# Antibody Fv design against NATD1

The binder covers a surface formed mostly by beta strands on the protein NATD1 from Polypteridae. Exposed valine, leucine, isoleucine and methionine side chains lie there among histidines and acidic residues. All structures and binding outcomes described here come from computation, not measurement.

Target sequence: MAQAAHINLLELSCPVKVEHDRKRRQFTVRLNGSHDHAVLLYEYIGKKMVDLQHTEVPDAYRGRGIAKHLAKAAMDFVVEEDLKAHLTCWYIQKFVKENPQPQYLERILH

Starting design: VH: QVQLVQSGAEVKKPGSSVKVSCKASGGSSSLYYISWVRQAPGQGLEWMGRILITYDYANYAQKFQGRVTITADKSTSTAYMELSSLRSEDTAVYYCARSPLGGPNPLKPFDYWGQGTLVTVSS VL: DIQMTQSPSSVSASVGDRVTITCRASQGIFSFLAWYQQTPGKAPKLLIYAASKLASGVPSRFSGSGSGTDFTLTISSLQPEDFATYYCQQSLSLPFTFGPGTKVDIK

The predicted pose of the binder on its target:
Amino acid sequence: MAQAAHINLLELSCPVKVEHDRKRRQFTVRLNGSHDHAVLLYEYIGKKMVDLQHTEVPDAYRGRGIAKHLAKAAMDFVVEEDLKAHLTCWYIQKFVKENPQPQYLERILH
Amino acid sequence: QVQLVQSGAEVKKPGSSVKVSCKASGGSSSLYYISWVRQAPGQGLEWMGRILITYDYANYAQKFQGRVTITADKSTSTAYMELSSLRSEDTAVYYCARSPLGGPNPLKPFDYWGQGTLVTVSS
Amino acid sequence: DIQMTQSPSSVSASVGDRVTITCRASQGIFSFLAWYQQTPGKAPKLLIYAASKLASGVPSRFSGSGSGTDFTLTISSLQPEDFATYYCQQSLSLPFTFGPGTKVDIK
Repeated sequence: MAQAAHINLLELSCPVKVEHDRKRRQFTVRLNGSHDHAVLLYEYIGKKMVDLQHTEVPDAYRGRGIAKHLAKAAMDFVVEEDLKAHLTCWYIQKFVKENPQPQYLERILH
Repeated sequence: QVQLVQSGAEVKKPGSSVKVSCKASGGSSSLYYISWVRQAPGQGLEWMGRILITYDYANYAQKFQGRVTITADKSTSTAYMELSSLRSEDTAVYYCARSPLGGPNPLKPFDYWGQGTLVTVSS
Repeated sequence: DIQMTQSPSSVSASVGDRVTITCRASQGIFSFLAWYQQTPGKAPKLLIYAASKLASGVPSRFSGSGSGTDFTLTISSLQPEDFATYYCQQSLSLPFTFGPGTKVDIK
């Protein structure tokens, strides 16, 4: 992978940190500028089933790997919590296709 | 073309229950929620709850928890909303509305609405 | 619960006028905001989703903007069919909540 995304992350005051708000069913990354956040939303669609619904990264912060960090956190959560996942969000579908880990693939609802 | 068709108007006495149906037709394969939204005369819109028919998974607004039950019949693509212990302030038009489970509208807008069912609660 | 407010509560306008309606959320909702149009005696109709995206079949005279807590619906040149009540709605968290509505009346 090219170094361009690396340079952008170094210019931020801190590394990308994904926070998981289980109450609001959100994964978030706080961006410099105090009001800027990237988000991945999910909802439960059953006791052990979630729908990974939407990823939103502000335009100014695109191309820096933020969506990839969100998708990975979401899929790791699905594995760690022994869930099944429906993938509504196109980016997470892309992420799994590009990172076809067996532990992820076995959890995906079709 | 997706169409949501609701059951007809009802007149109810205080303390009774009402059950309104919402039959979805015309759509084919996508998963979606059916939500129930009510509108009292001259008032705004109030979300009551929803159901994901395929997985029989419902969520309720806390205001209605304990009084509303939302169910579905998967074989007929029909959702039902039952509101119990009716009072005069429950007089309203009750709408069902679809929100997609993803797709081009991932932020869960209500893209199709039923025609509404007037429920009048009077002594 | 996320409270939604709207301003103005009503506006009188003529065909051809530019109409602007604002919506405010009690806490940040990112871009999880929709706008609906409701004519008397009919069900609401989706106009805008994701704060700024036009729903299918909606004329381009409608536009939406904003993120976070402050949002705007604009009708660039009011048409006779646009006299209706307009509601905003947050879709970030349950319970979903609507603004109180803005009635656009003929002057």

Numbering runs sequentially along each chain. At the start, heavy Leu52, Tyr55 and Tyr57 gather around target Ile45, and heavy Arg50 forms a salt bridge with target Glu43. Light Phe30, Phe32 and Leu92 cover the patch around target Val39 and Leu41. Each candidate is made from, and compared with, the best design so far, called the incumbent.

1. Heavy Leu101→Trp and Gly102→Leu in CDR-H3, with light Phe32→Met in CDR-L1, are predicted to weaken binding. In the incumbent, heavy Leu101 rests against target Asp51 and makes a backbone hydrogen bond to target Thr88, which heavy Gly102 grazes. Light Phe32 covers target Leu41 and His54. The candidate cannot be placed reliably, so crowding in CDR-H3 and lost aromatic packing are only possible explanations.

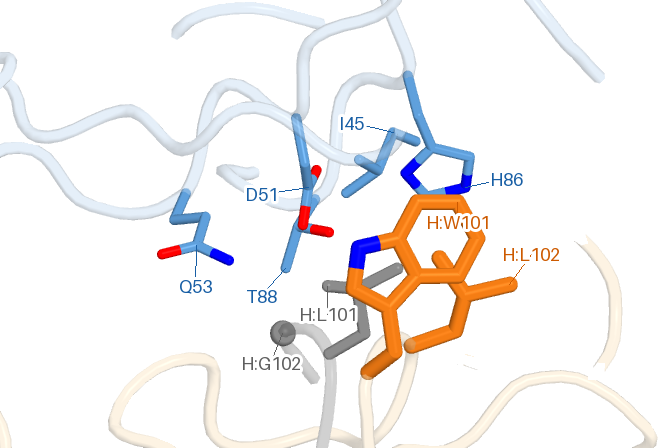
Heavy Leu101→Trp and Gly102→Leu are shown with old side chains in gray, new ones in orange, and target residues, including Asp51, His86 and Thr88, in blue. These views use one predicted model apiece and draw its polar contacts as dashes; the text counts only contacts that most of the models share.

2. With light Phe30→Lys in CDR-L1, predicted binding is reduced. The phenyl ring lies against target His37 and Val39, whereas the lysine version has no dependable binding geometry. A charged amine probably suits this partly nonpolar patch poorly.

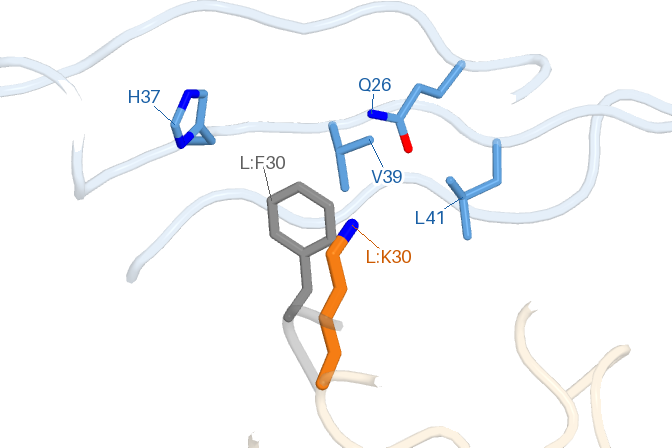
Light Phe30→Lys is shown beside target His37, Val39 and Leu41.

3. Heavy Pro104→Ser in CDR-H3 is expected to enhance affinity. Neither residue keeps a contact with the target, so contacts do not explain the gain. Releasing proline's backbone constraint may let the loop settle differently. This candidate becomes the incumbent.

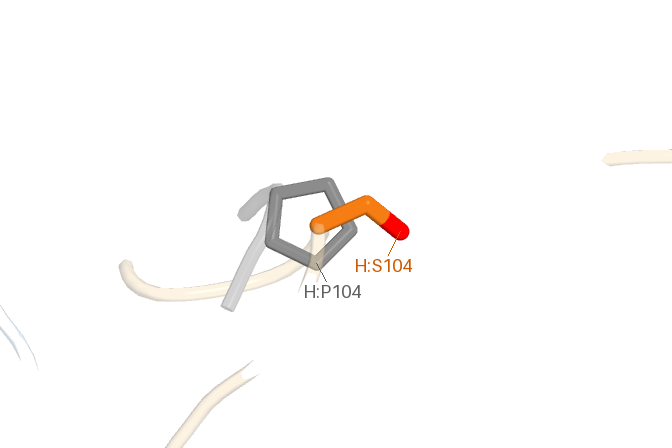
Heavy Pro104→Ser is shown with no target residue close enough to draw.

4. Heavy Tyr57→Phe in CDR-H2 and light Leu92→Lys in CDR-L3 have a strongly negative predicted effect. The tyrosine lies along target Tyr44, Ile45 and Gly46, and the leucine meets target Leu41. The new contacts are uncertain. One swap removes a hydroxyl and the other brings charge to a hydrophobic contact, and either could be costly.

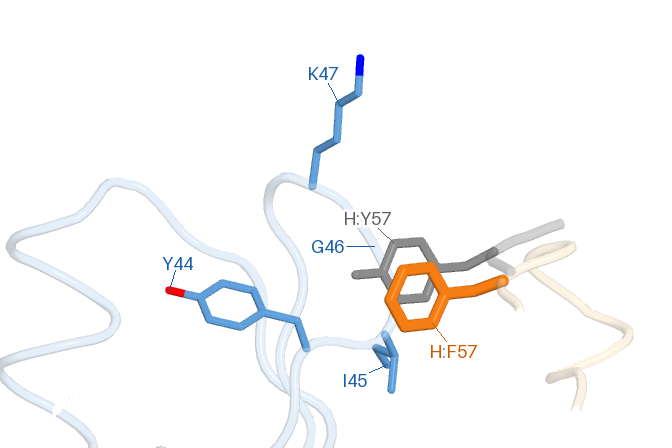
Heavy Tyr57→Phe appears alongside target Tyr44, Ile45, Gly46 and Lys47.

5. Light Phe30→Leu leaves predicted binding essentially unchanged. Both side chains sit against target Val39, suggesting that an aliphatic group can supply this contact as well as a ring does. The incumbent keeps phenylalanine.

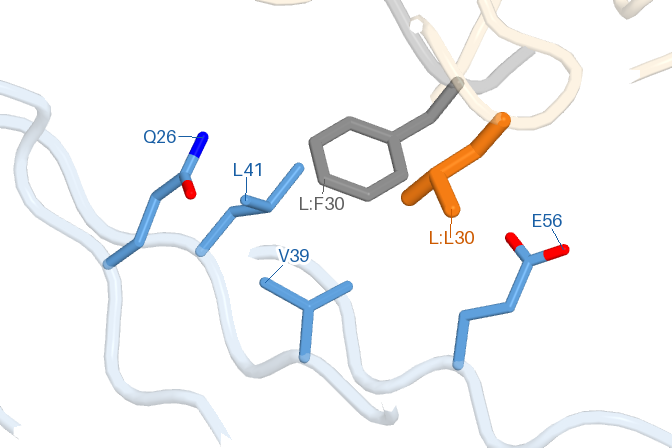
Light Phe30→Leu is drawn with target Val39, Leu41 and Glu56.

6. The candidate with heavy Tyr57→His is predicted to bind worse. Tyrosine's packing along target Tyr44, Ile45 and Gly46 gives way to an uncertain arrangement. The smaller, more polar imidazole may cover this stretch of strand less well.

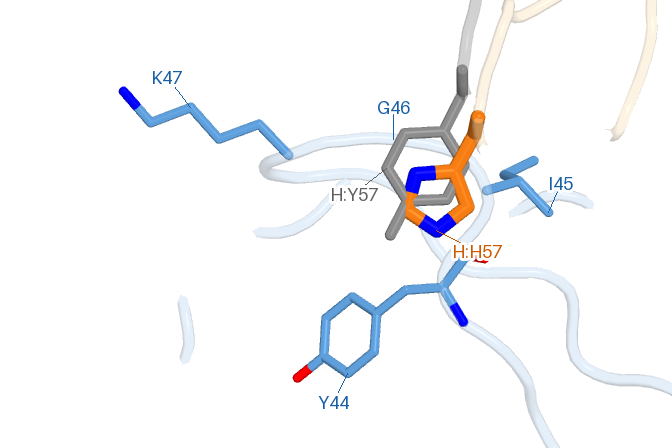
Heavy Tyr57→His is shown near target Tyr44, Ile45 and Gly46.

7. Light Phe30→Lys and Ser31→Gln together are expected to reduce affinity sharply. In the incumbent, the phenylalanine contacts target Val39 and the serine just reaches target Glu56. No reliable complex emerges after the swaps. The drop exceeds that for lysine alone, hinting that the longer glutamine adds a penalty, although the incumbent has also changed since then.

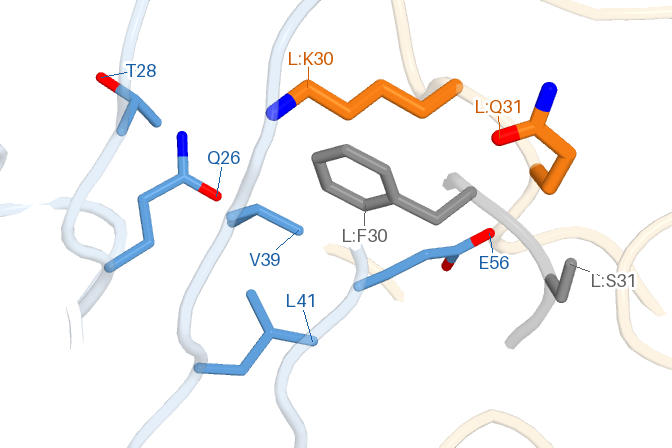
Light Phe30→Lys and Ser31→Gln appear with target Val39, Leu41 and Glu56.

8. With heavy Thr54→Ile in CDR-H2 and heavy Leu101→Phe, predicted binding is improved. Heavy position 54 has no lasting target contact before or after. Where leucine meets only target Asp51, phenylalanine also reaches target Ile45 and His86, while heavy Leu31 loses its contact with that histidine. The broad, flat ring plausibly bridges neighbouring strands, though neither swap is tested alone. Both are carried forward.

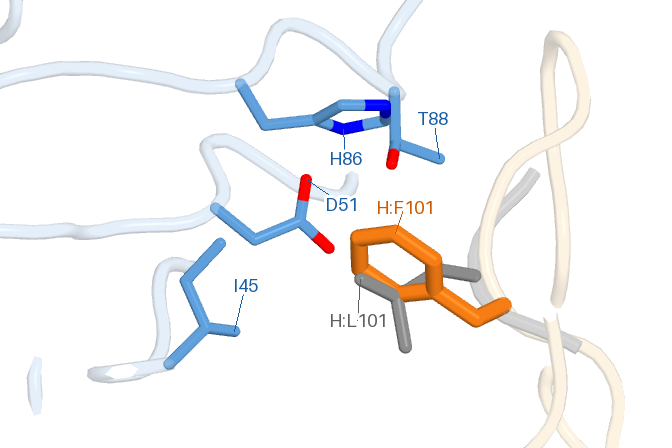
Heavy Leu101→Phe is shown among target Ile45, Asp51, His86 and Thr88.

9. Light Lys53→Arg in CDR-L2 has a roughly neutral predicted effect. The swap preserves the positive charge, and neither side chain engages the target consistently. The incumbent stays.

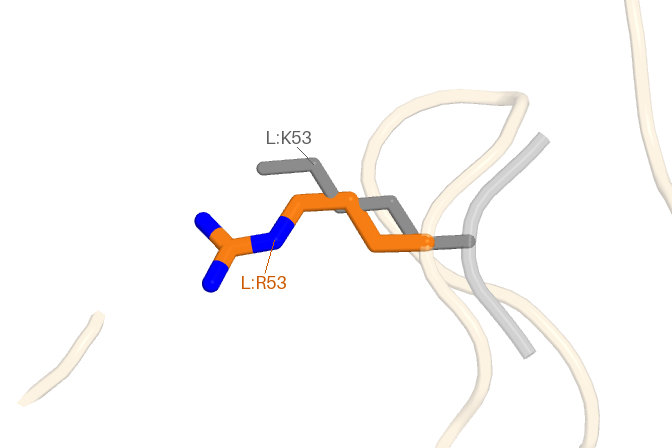
Light Lys53→Arg appears with no target residue in drawing range.

10. Heavy Tyr57→Asn, heavy Gly102→Gln and light Phe30→Lys are predicted to weaken binding greatly. They remove one ring from target Tyr44, Ile45 and Gly46 and another from target His37 and Val39. They also add a side chain where glycine skims target His86 and Thr88. The resulting placement is unreliable and the causes cannot be separated, but the loss agrees with candidates 2 and 6.

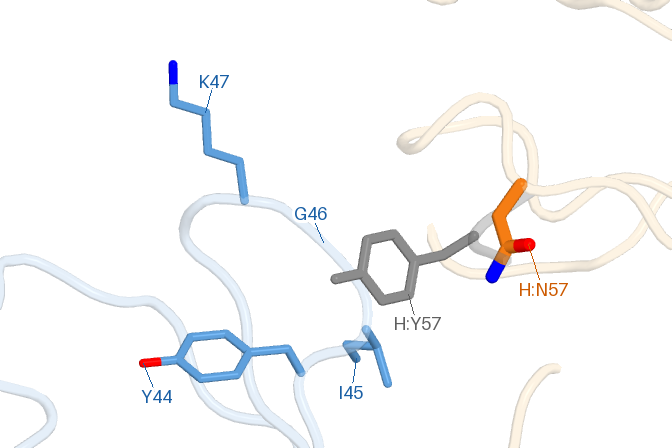
Heavy Tyr57→Asn is drawn beside target Tyr44, Ile45 and Gly46.

11. Combining heavy Leu31→Asn in CDR-H1, heavy Leu107→Tyr in CDR-H3 and light Phe30→Leu gives a candidate predicted to bind far better. Heavy position 31 holds no steady contact in either form. Heavy Leu107 packs against target His54, which the tyrosine only brushes. Light position 30 trades packing on target His37 and Val39 for glancing contacts with target Val39, Leu41 and Glu56. These lighter contacts do not account for the gain. The light swap is neutral in candidate 5, so the heavy swaps or the combination may be responsible, perhaps partly because asparagine suits solvent better than an unengaged leucine. All three enter the incumbent.

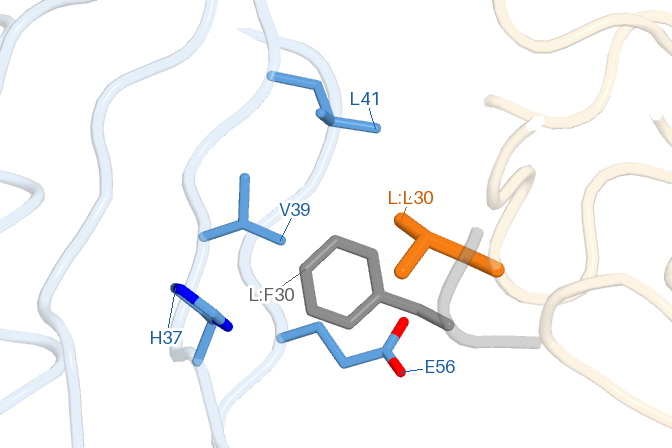
Light Phe30→Leu is shown with target His37, Val39, Leu41 and Glu56.

12. After heavy Ala58→Thr in CDR-H2, predicted binding is about the same. Although they adjoin heavy Tyr57, neither alanine nor the larger threonine makes a stable target contact. The swap is not kept.

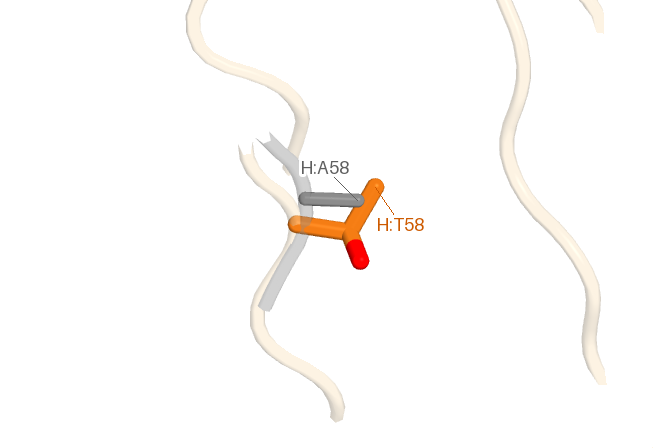
Heavy Ala58→Thr is pictured with no target residue near enough to include.

13. Heavy Lys108→Asn in CDR-H3 has a negative predicted effect. Lysine lightly touches target Glu43 and Gln53, while asparagine holds neither. The salt bridge from heavy Arg50 to target Glu43 also disappears. The long, positive side chain may therefore help organize the region around this acid, and the incumbent retains it.

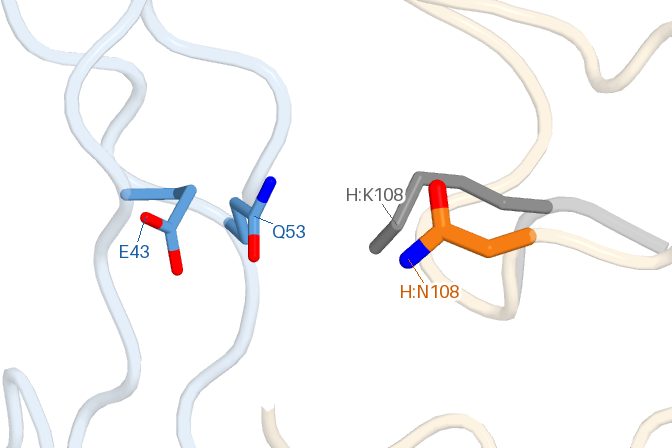
Heavy Lys108→Asn appears near target Glu43 and Gln53.

14. Heavy Ser28→Thr in CDR-H1, paired with heavy Ala58→Thr, leaves expected affinity about level. Neither position engages the target steadily before or after. Heavy Lys108 gains a salt bridge with target Glu43, but this brings no evident advantage, and the incumbent stands.

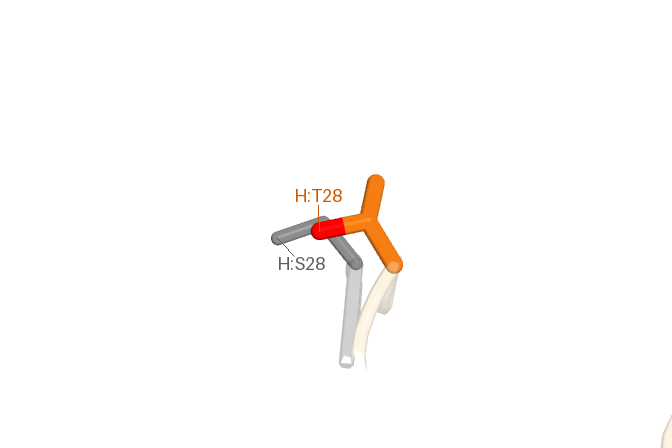
Heavy Ser28→Thr is shown without target residues, none being close enough.

15. For heavy Ser28→Thr and Ser30→Asn, the predicted effect is neutral. Both CDR-H1 swaps exchange one small polar residue for another, with no persistent target contact in either form. Neither is adopted.

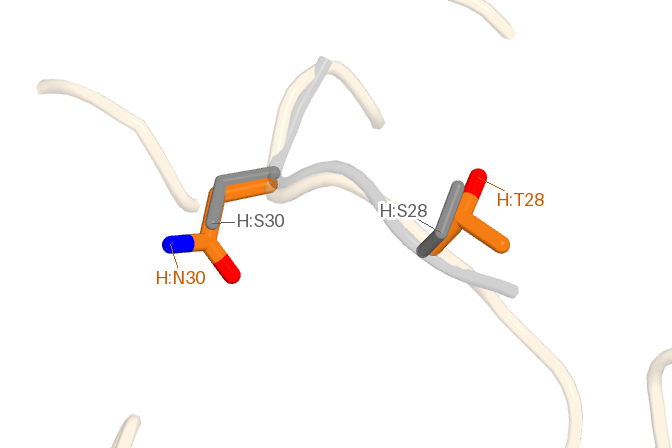
Heavy Ser28→Thr and Ser30→Asn appear with no target residue in drawing range.

16. With heavy Ser28→Thr and light Lys53→Arg, predicted binding is effectively unchanged. Old and new residues alike lack steady target contacts, so these conservative swaps probably have little to act on. The incumbent remains.

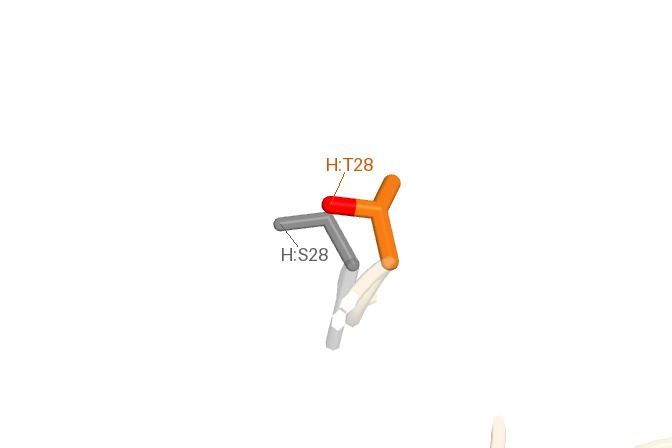
Heavy Ser28→Thr is pictured with no target residue close enough to draw.

The best design overall is candidate 11, which is predicted to bind far better than the start and has a confidently modelled interface. It carries heavy Leu31→Asn, Thr54→Ile, Leu101→Phe, Pro104→Ser and Leu107→Tyr, plus light Phe30→Leu.

Final design: VH: QVQLVQSGAEVKKPGSSVKVSCKASGGSSSNYYISWVRQAPGQGLEWMGRILIIYDYANYAQKFQGRVTITADKSTSTAYMELSSLRSEDTAVYYCARSPFGGSNPYKPFDYWGQGTLVTVSS VL: DIQMTQSPSSVSASVGDRVTITCRASQGILSFLAWYQQTPGKAPKLLIYAASKLASGVPSRFSGSGSGTDFTLTISSLQPEDFATYYCQQSLSLPFTFGPGTKVDIK

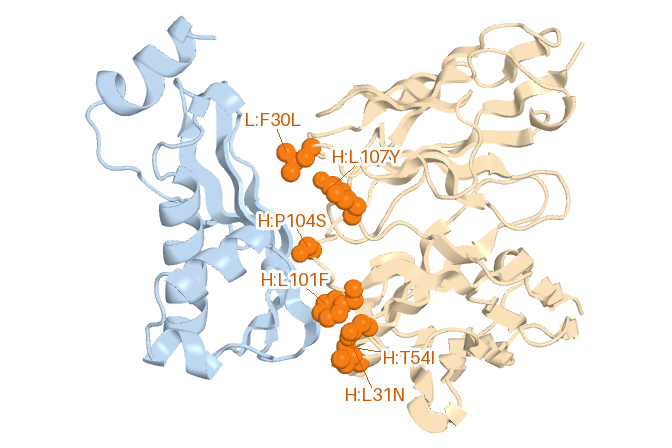
The whole final complex is shown with the target in pale blue, the binder in pale orange, and side chains that differ from the start as orange spheres.

The predictions favor aromatic and aliphatic cover across this target's strands. Heavy Leu52, Tyr55, Tyr57 and Phe101 surround target Ile45, with heavy Tyr55 extending to target Met49 and heavy Phe101 to target Asp51 and His86. Light Phe32 and Leu92 cover target Leu41, and heavy Pro106 rests on target Gln53 and His54. Positive charge is favored near target Glu43, where heavy Arg50 forms the salt bridge and heavy Lys108 appears to support it.

Light position 30 accepts phenylalanine or leucine. Heavy Ser104 is preferred to proline despite making no steady contact, while heavy Asn31, Ile54, Phe101 and Tyr107 are supported only as parts of combinations. The predictions argue against lysine at light 30, a smaller polar residue at heavy 57, and asparagine in place of heavy Lys108. Larger residues at heavy 102 and charge at light 92 are also suspect, though neither is tested alone.